# Antibody variants against a YcxB-like protein

The target was the YcxB-like protein domain-containing protein from Bacillaceae.

Target sequence: MSEIILLKATSSSKLKMAIENLSSEEWFRELYVDARYTHVFWHNNKIIKVLLVPANIELLKKDEKKAQEFIELVKDCSKK

Starting antibody Fv, numbered sequentially along each chain: VH: EVTLKESGPALVKPTQTLTLTCTFSGFSLATSDELAGWIRQPPGKALEWLANIGSSDHKYYNPSLKNRLTISKDTSKNQVVLTMTNMDPVDTATYYCARLGAPNLDVWGQGTMVTVSS VL: DIQMTQSPSSLSASVGDRVTITCLASEDVDNLLAWYQQKPGKAPKLLIYAASYLKSGVPSRFSGSGSGTDYTLTISSLQPEDFATYYCQQHFSNFYTFGGGTKVEIK

A model of the two together, with the target as the first chain:
Amino acid sequence: MSEIILLKATSSSKLKMAIENLSSEEWFRELYVDARYTHVFWHNNKIIKVLLVPANIELLKKDEKKAQEFIELVKDCSKK
Amino acid sequence: EVTLKESGPALVKPTQTLTLTCTFSGFSLATSDELAGWIRQPPGKALEWLANIGSSDHKYYNPSLKNRLTISKDTSKNQVVLTMTNMDPVDTATYYCARLGAPNLDVWGQGTMVTVSS
Amino acid sequence: DIQMTQSPSSLSASVGDRVTITCLASEDVDNLLAWYQQKPGKAPKLLIYAASYLKSGVPSRFSGSGSGTDYTLTISSLQPEDFATYYCQQHFSNFYTFGGGTKVEIK
């Protein structure tokens, strides 16, 4: 098993944990469960890179402007 | 106040192509990034998802039927269209269109019964 | 392909009974699971989304629970209008899969 495969498995686990953490926020739950956007969280590199940084998770929970910017980023990424 | 209505033939002969149209009222497909989809149900049996179409014309098909299905939007008529080729008596079912929005499949049409027989 | 196995396929119960319906996914669907009610001759109606959230207007006797691959719909006190078939459905993948349904009959 290559080092790249192990890193991807670790990233998927971190991604699942980040989604669970943000799901304490109502705005995030509503975004994540929306079928228009669900796939973006698991397959879009821009979104994944944001979520894999723990500091971004805390910022999204505390800063309404950053949360709104993230919502718009998700919506924009889902159009591709 | 969003409503969907299926239209198409009630009777189709084996080997023919079925075309079904879903017309949206109270909502514009031209200005929306909502998904729309088709689900069927044979008499007395379970729901079976067929296809979805979303904004930017992204299309998803049930893998077991994908060679027979085509989904499209006609935004000028506010319609979503499904075609299914090579119809067989086992395809006899009620066909539903539904909006896939927030949340999930929240608005369904009344359904249209399609019988496939000689 | 995510497959949804729903059990039981049918049940009979009396008004006032607690009814439990289960849905097993072949893969983790991360709570992206919905429950629908379908009455004879009618289109399905969304009851619960995201595994546990009631849609507006749905009676509080309906509840959903579970995580990962195992999900449950509960009717805490069955009413005559709850005679219907219930379906689970996942949307974690782009291939939206329904369970086989559970027919609830009033005794």

All structures and outcomes here were computed rather than measured, so every effect on binding should be read as a prediction.

## CDR-H3 and the light-chain loops

According to the prediction, heavy P103S made the starting antibody better at holding the target. Neither proline nor serine at this CDR-H3 position kept a steady contact, but neighbouring heavy Ala102 gained a backbone-to-backbone hydrogen bond with target Ala35, and light Asn94 settled against target His43. Removing the proline ring may have freed the loop to adjust. The design gave up the salt bridge from heavy Asp33 to target Arg36, the packing of light Tyr49 against target Val33 and the hydrogen bond from light Tyr53 to target Arg29, yet it became the running best.

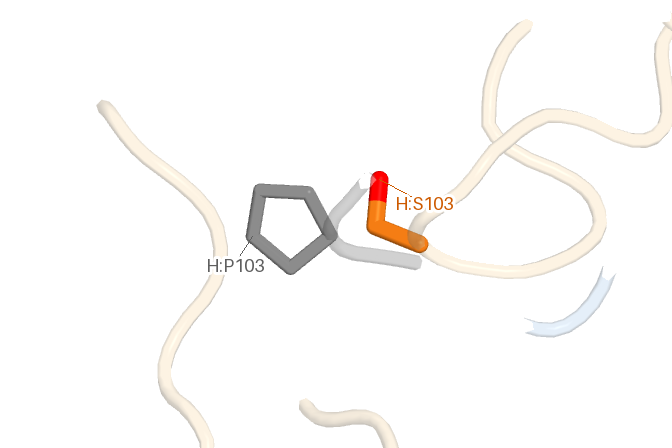
Heavy P103S, with the old side chain gray and the new one orange; target residues, blue in close-ups, are too distant to appear here. Each close-up shows one of several predicted models, with close polar atoms joined by dashes; the description keeps to bonds found in a majority of the models.

Light D30E, compared with the running best, produced equivalent predicted binding. In CDR-L1, Asp30 had formed a salt bridge with target Lys16 and had both hydrogen-bonded to and rested against target Tyr32. The longer glutamate traded these for a backbone hydrogen bond to Tyr32 and packing against target Trp42. Light Tyr49 also regained target Val33, and light Phe92 replaced light Asn94 against target His43. The exchanges apparently balanced, and aspartate was kept.

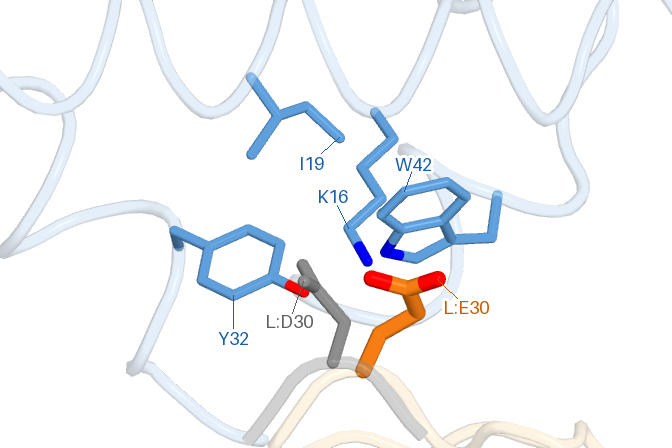
Light D30E beside target Lys16, Ile19, Tyr32 and Trp42.

Introduced into the binder, light H91Y improved the predicted affinity. His91 in CDR-L3 had only grazed target Ala35 and Thr38. Tyrosine packed against both and hydrogen-bonded to the backbone of target Val33. Its larger ring probably filled space that histidine left open while bringing a hydroxyl within reach of the target's main chain. The mutation was carried forward.

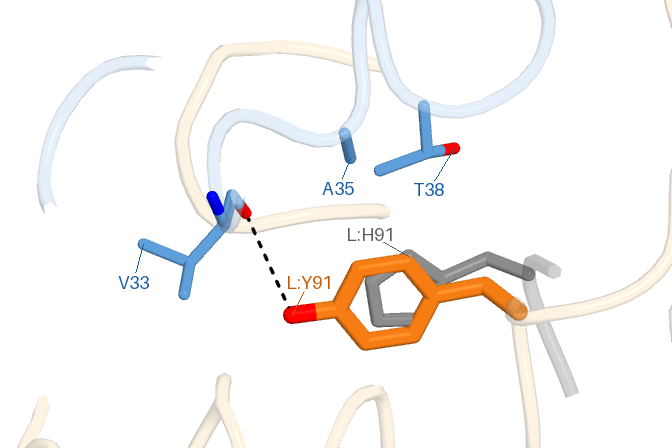
Light H91Y beside target Val33, Ala35 and Thr38.

Engineered into the running best, light D30L loosened modelled binding. Leucine lay against target Lys16, Tyr32 and Trp42 and removed a negative charge close to target Glu20, but it sacrificed aspartate's salt bridge and hydrogen bond. Light Tyr91 also lost its bond to target Val33 and its packing against target Thr38. Since glutamate had been tolerated without the salt bridge, the position seemed to prefer an acidic side chain more than any particular pairing. Aspartate stayed.

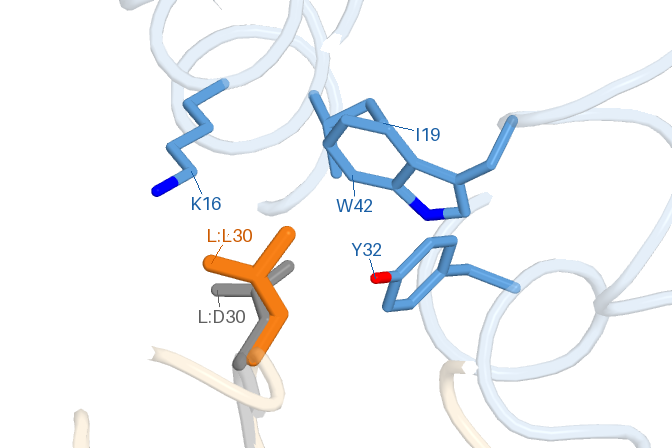
Light D30L with target Lys16, Ile19, Tyr32 and Trp42.

Heavy G101F was predicted to make the binder far worse at holding the target. Gly101 in CDR-H3 had skimmed target Asp34, Ala35 and Arg36, whereas the phenylalanine design could not be placed reliably on the target and was dropped. Glycine, with no side chain, may have allowed a close approach or a backbone shape unavailable to a large residue.

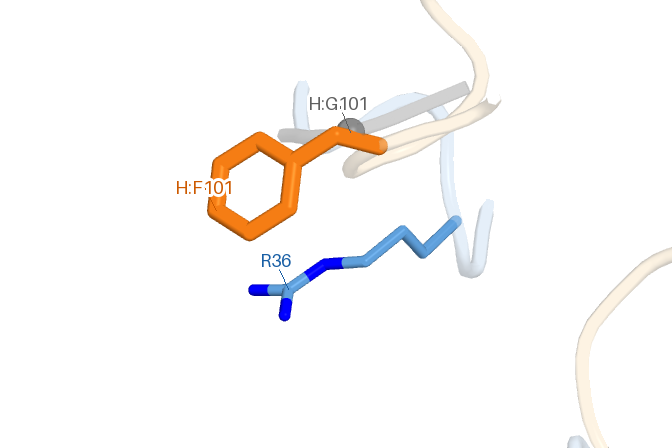
Heavy G101F laid onto the earlier design's pose, near target Arg36.

## CDR-H2 and the surrounding loops

Heavy G54I, heavy A102Q and light D30F together produced far looser predicted binding than the running best. Heavy Ile54 brushed target Ser78, where glycine had made no lasting contact. Heavy Gln102 kept the backbone bond to target Ala35 and added packing against Asp34 and Arg36. Light Phe30 lay against target Lys16 and Trp42, with a backbone hydrogen bond to Tyr32 but no salt bridge. Elsewhere, light Leu32 and Tyr91 lost their contacts with target Val33, and heavy Glu34 lost its salt bridge to target Arg36. No single mutation could be blamed, and none was kept.

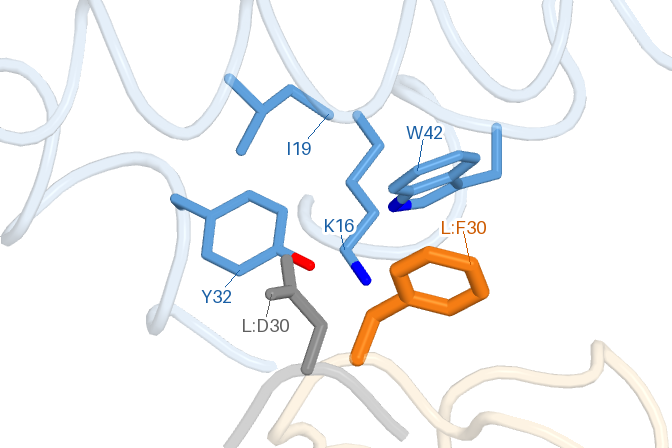
Light D30F near target Lys16, Ile19, Tyr32 and Trp42.

Introduced together, heavy S56G, H58R and Y60F gave an improved computed affinity. Within CDR-H2, Gly56 touched target Lys79 as lightly as serine had. Arg58 preserved histidine's packing against target Lys80 and the hydrogen bond to its backbone, and also reached target His39. Heavy Phe60 packed against that same histidine, which tyrosine had only grazed. Closer packing around His39 was a plausible reason for the gain, although the contributions were not separated. All three mutations entered the running best.

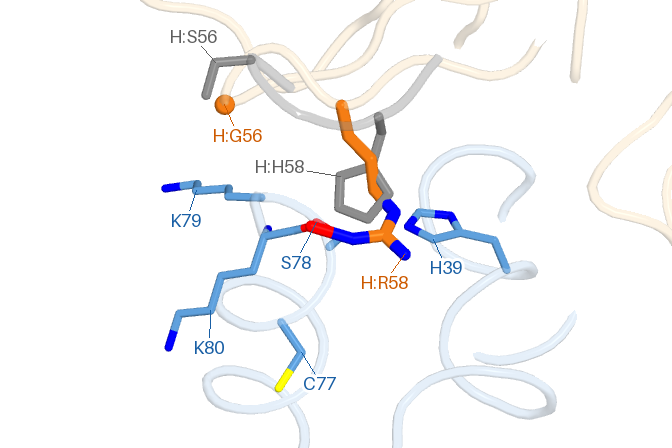
Heavy H58R and S56G with target His39, Ser78, Lys79 and Lys80.

Engineered into this design, heavy R58Q, heavy N104S and light D30F greatly loosened predicted binding. Heavy Gln58 left target His39 and Lys80 for Lys79 and the backbone of Ser78. In CDR-H3, the shorter Ser104 scarcely reached target Ala35, against which asparagine had packed. Light Phe30 again met target Trp42 and lacked the salt bridge to Lys16, while light Leu32 and Tyr91 again lost hold of target Val33. With several regions disturbed at once, the cause remained unresolved, and the design was set aside.

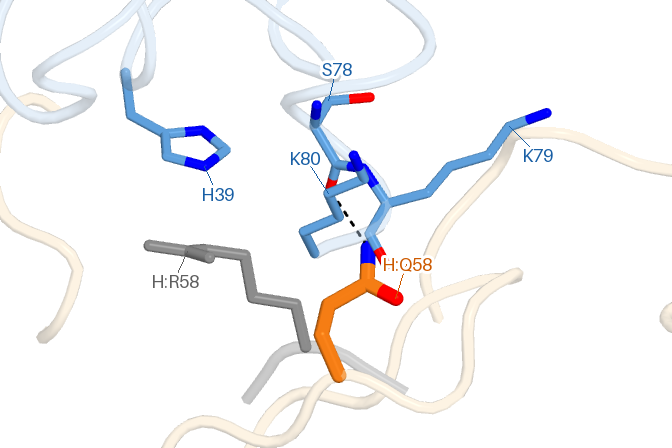
Heavy R58Q with target His39, Ser78, Lys79 and Lys80.

## The loops facing target Tyr32 to His43

According to the prediction, heavy G101W made the binder far worse at holding the target. Glycine had fitted lightly against target Asp34, Ala35 and Arg36, but tryptophan yielded no dependable model of the complex. As with phenylalanine, a lack of room was the likely explanation, and glycine was retained.

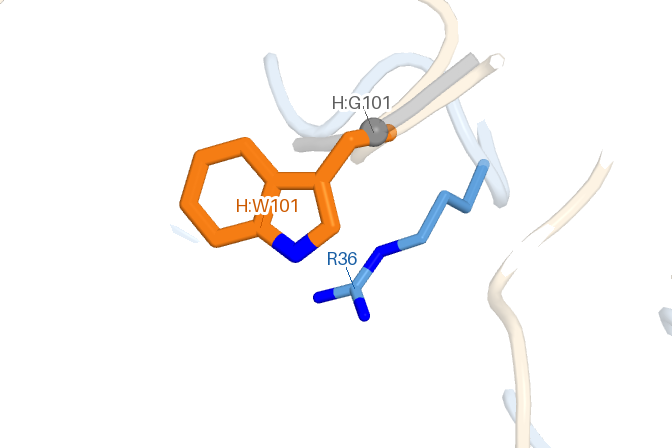
Heavy G101W laid onto the earlier design's pose, near target Arg36.

Light N94Q produced modelled binding about equal to that of the running best. Asn94 in CDR-L3 had lain at the fringe of target His39 and His43, and the longer glutamine packed against His43. The closer contact brought no clear benefit, so the mutation was not adopted.

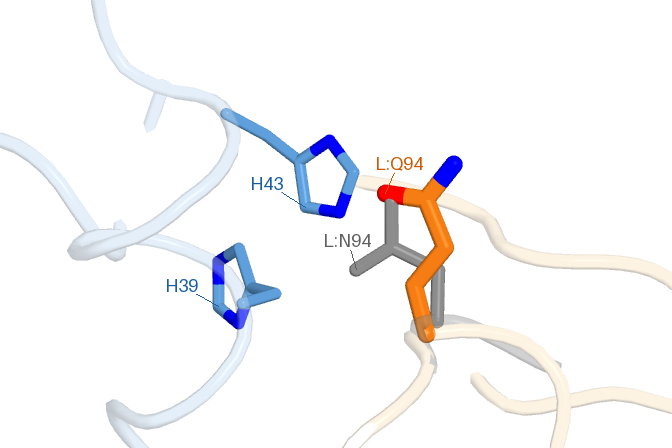
Light N94Q beside target His39 and His43.

Introduced as a set, heavy F60Y, A102Q and S103P severely compromised the predicted affinity. Heavy Tyr60 made only glancing contact with target His39, where phenylalanine had packed. Heavy Gln102 lay against target Asp34, and the backbone bond with target Ala35 passed from heavy position 102 to Pro103. Light Tyr91 also lost its packing and backbone hydrogen bond with target Thr38. This suggested a shifted CDR-H3 and agreed with the earlier preference for serine at 103, though proline could not be assigned the whole loss. The running best stood.

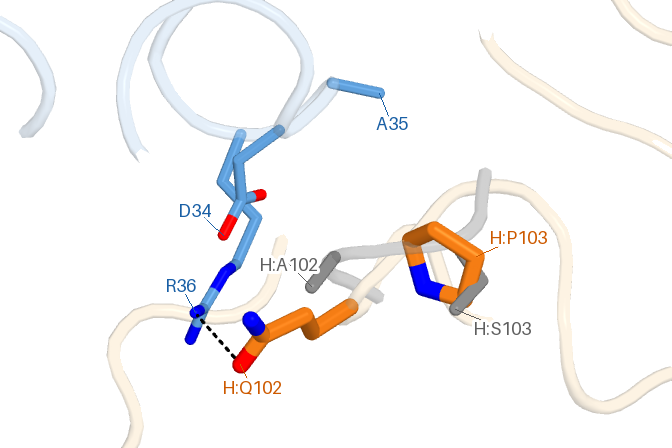
Heavy A102Q and S103P with target Asp34, Ala35 and Arg36.

Engineered into the running best, light L32Y sharply loosened computed binding. Leu32 in CDR-L1 had nestled among target Tyr32, Val33 and Thr38. The new tyrosine still packed against target Tyr32 and Thr38 and hydrogen-bonded to the backbone of the former, but it lost Val33. Packing also disappeared between heavy Leu35 and target Arg36, heavy Arg58 and target His39, and light Asp30 and target Tyr32. The longer side chain may have unsettled the wider interface, and leucine was kept.

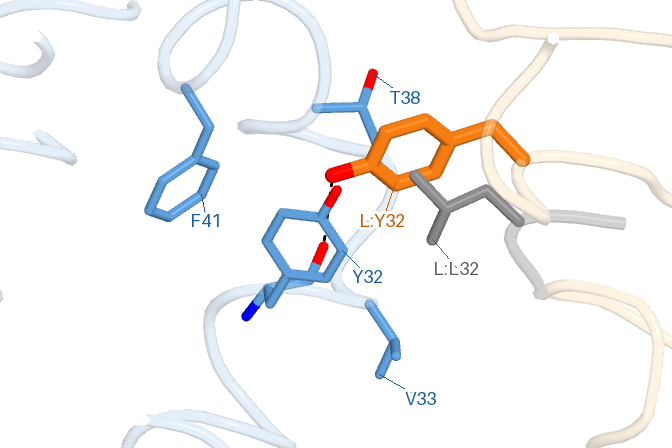
Light L32Y among target Tyr32, Val33, Thr38 and Phe41.

Heavy A102S was predicted to leave the binder no better or worse at holding the target. Serine kept alanine's bond to target Ala35, as suited an interaction between main-chain atoms. The salt bridge from heavy Glu34 to target Arg36 vanished without evident cost, suggesting that it was dispensable here. Alanine remained.

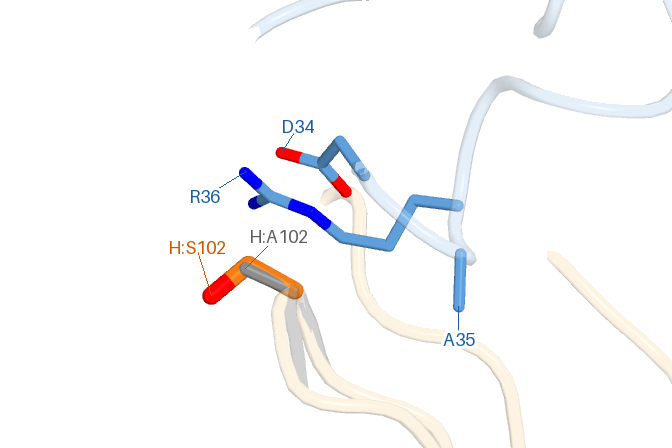
Heavy A102S beside target Asp34, Ala35 and Arg36.

## CDR-L2, the rim and the centre

Light Y53L, compared with the running best, produced equivalent predicted binding. Tyr53 in CDR-L2 had only brushed target Arg29, Glu30 and Val33, and leucine made no persistent contact. This rim position apparently contributed little, and the mutation was not carried forward.

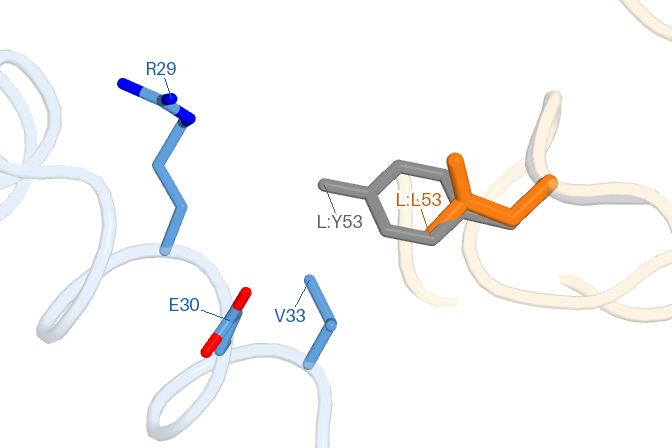
Light Y53L near target Arg29, Glu30 and Val33.

Introduced into the binder, heavy S55W, heavy G56D and light Y53N compromised the modelled affinity. Heavy Trp55 and Asp56 both packed against target Lys79, which their smaller predecessors had scarcely touched, while light Asn53 lost tyrosine's faint contacts. The contacts did not explain the decline, and the design was dropped.

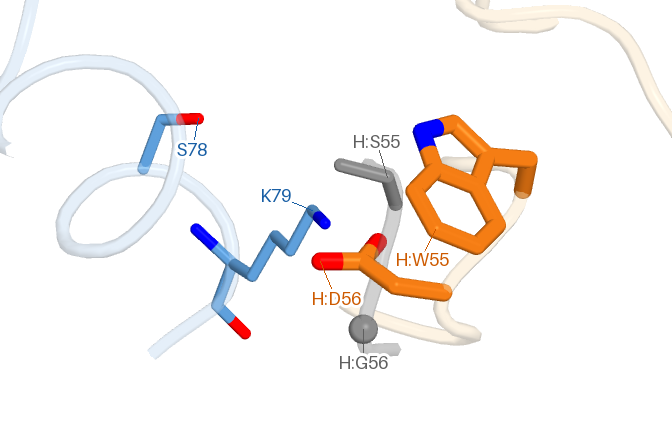
Heavy S55W and G56D beside target Ser78 and Lys79.

Engineered into the running best, heavy N104Y, light A50V and light Y53H greatly loosened predicted binding. Heavy Asn104 had packed against target Ala35 and light Ala50 against target Val33, with light Tyr53 at the margin. The new design had no trustworthy placement on the target. Enlarging the closely packed residues may have caused crowding, but neither mutation was tested alone, and the set was discarded.

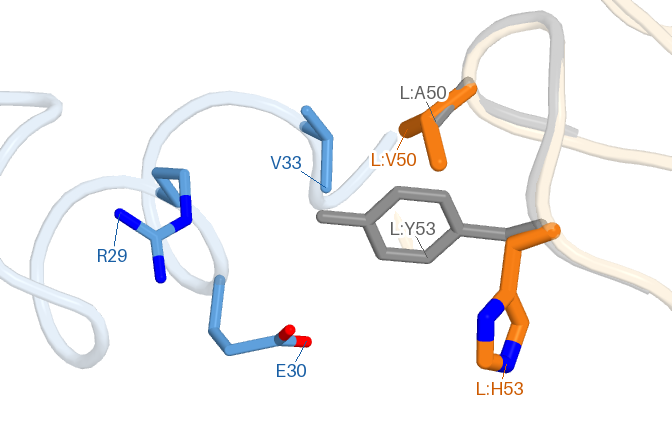
Light Y53H and A50V laid onto the earlier design's pose, with target Arg29, Glu30 and Val33.

According to the prediction, light L32K made the binder far worse at holding the target. Like tyrosine at this position, lysine bonded to the backbone of target Tyr32 and packed against Tyr32 and Thr38, but lost leucine's contact with Val33. Light Asp30 lost its salt bridge to target Lys16, light Tyr91 its bond to target Val33, and heavy Asn104 its packing against target Ala35. Both replacements suggested that a compact, nonpolar fit mattered more than an added hydrogen bond. Leucine stayed.

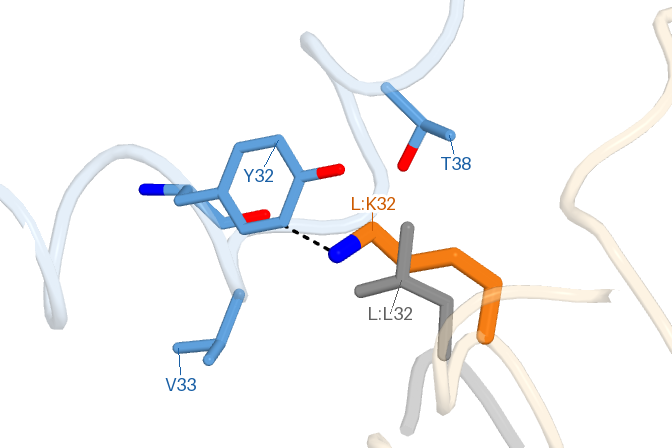
Light L32K among target Tyr32, Val33 and Thr38.

Heavy G101K produced far looser computed binding than the running best and was not kept. Glycine's light contact with target Asp34, Ala35 and Arg36 again gave way to a complex that could not be modelled with confidence. A flexible, charged chain thus fared like the aromatic rings, pointing to size or backbone geometry as the probable constraint.

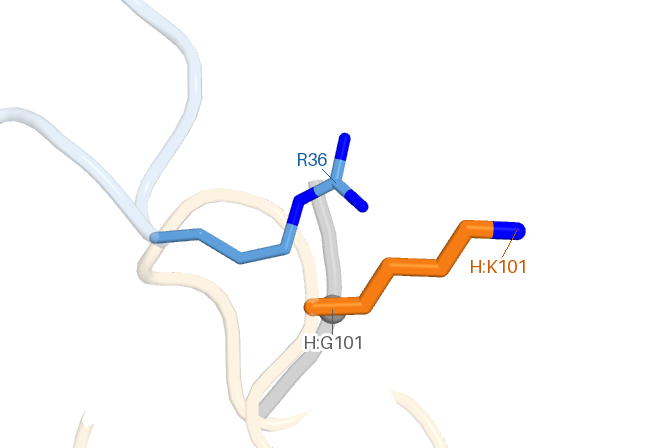
Heavy G101K laid onto the earlier design's pose, near target Arg36.

## The interface as a whole

The best design overall carried heavy S56G, H58R, Y60F and P103S together with light H91Y. It was predicted to bind far better than the starting antibody, and its interface was modelled with confidence.

Its sequence: VH: EVTLKESGPALVKPTQTLTLTCTFSGFSLATSDELAGWIRQPPGKALEWLANIGSGDRKFYNPSLKNRLTISKDTSKNQVVLTMTNMDPVDTATYYCARLGASNLDVWGQGTMVTVSS VL: DIQMTQSPSSLSASVGDRVTITCLASEDVDNLLAWYQQKPGKAPKLLIYAASYLKSGVPSRFSGSGSGTDYTLTISSLQPEDFATYYCQQYFSNFYTFGGGTKVEIK

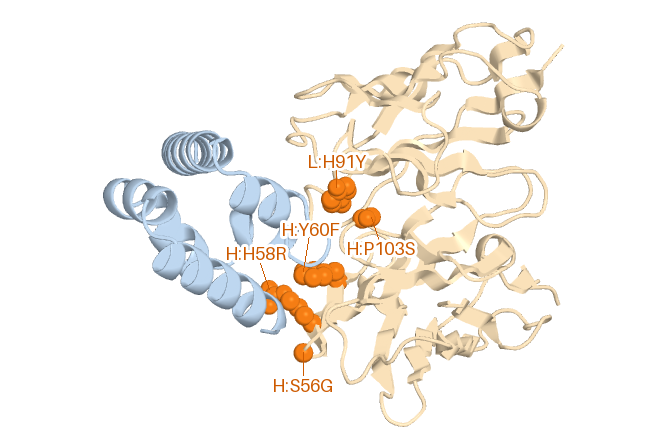
The whole final complex, with the target pale blue, the binder pale orange and the side chains that differ from the start as orange spheres.

The predictions favored a close fit around target Tyr32, Val33, Ala35 and Thr38. The light chain supplied it with a branched, nonpolar Leu32 and an aromatic Tyr91 able to bond to the target backbone, alongside a small Ala50. In heavy CDR-H3, they favored glycine at 101 and serine over proline at 103, with alanine or serine at 102 bonding through its backbone to target Ala35. Heavy Leu100 and Asn104 packed against that same residue.

Farther out, the predictions favored an acidic residue at light position 30, near target Lys16, and the CDR-H2 combination of Gly56, Arg58 and Phe60 facing target His39, Lys79 and Lys80. Light Asp28, light Phe92 and heavy Leu35 met target Lys16, Trp42 and Arg36, respectively, but were never varied. Light positions 53 and 94 each tolerated a replacement without gain. The changes to avoid were large residues at heavy 101, longer side chains with polar ends at light 32, and hydrophobic ones at light 30, even where the new residue made contacts of its own.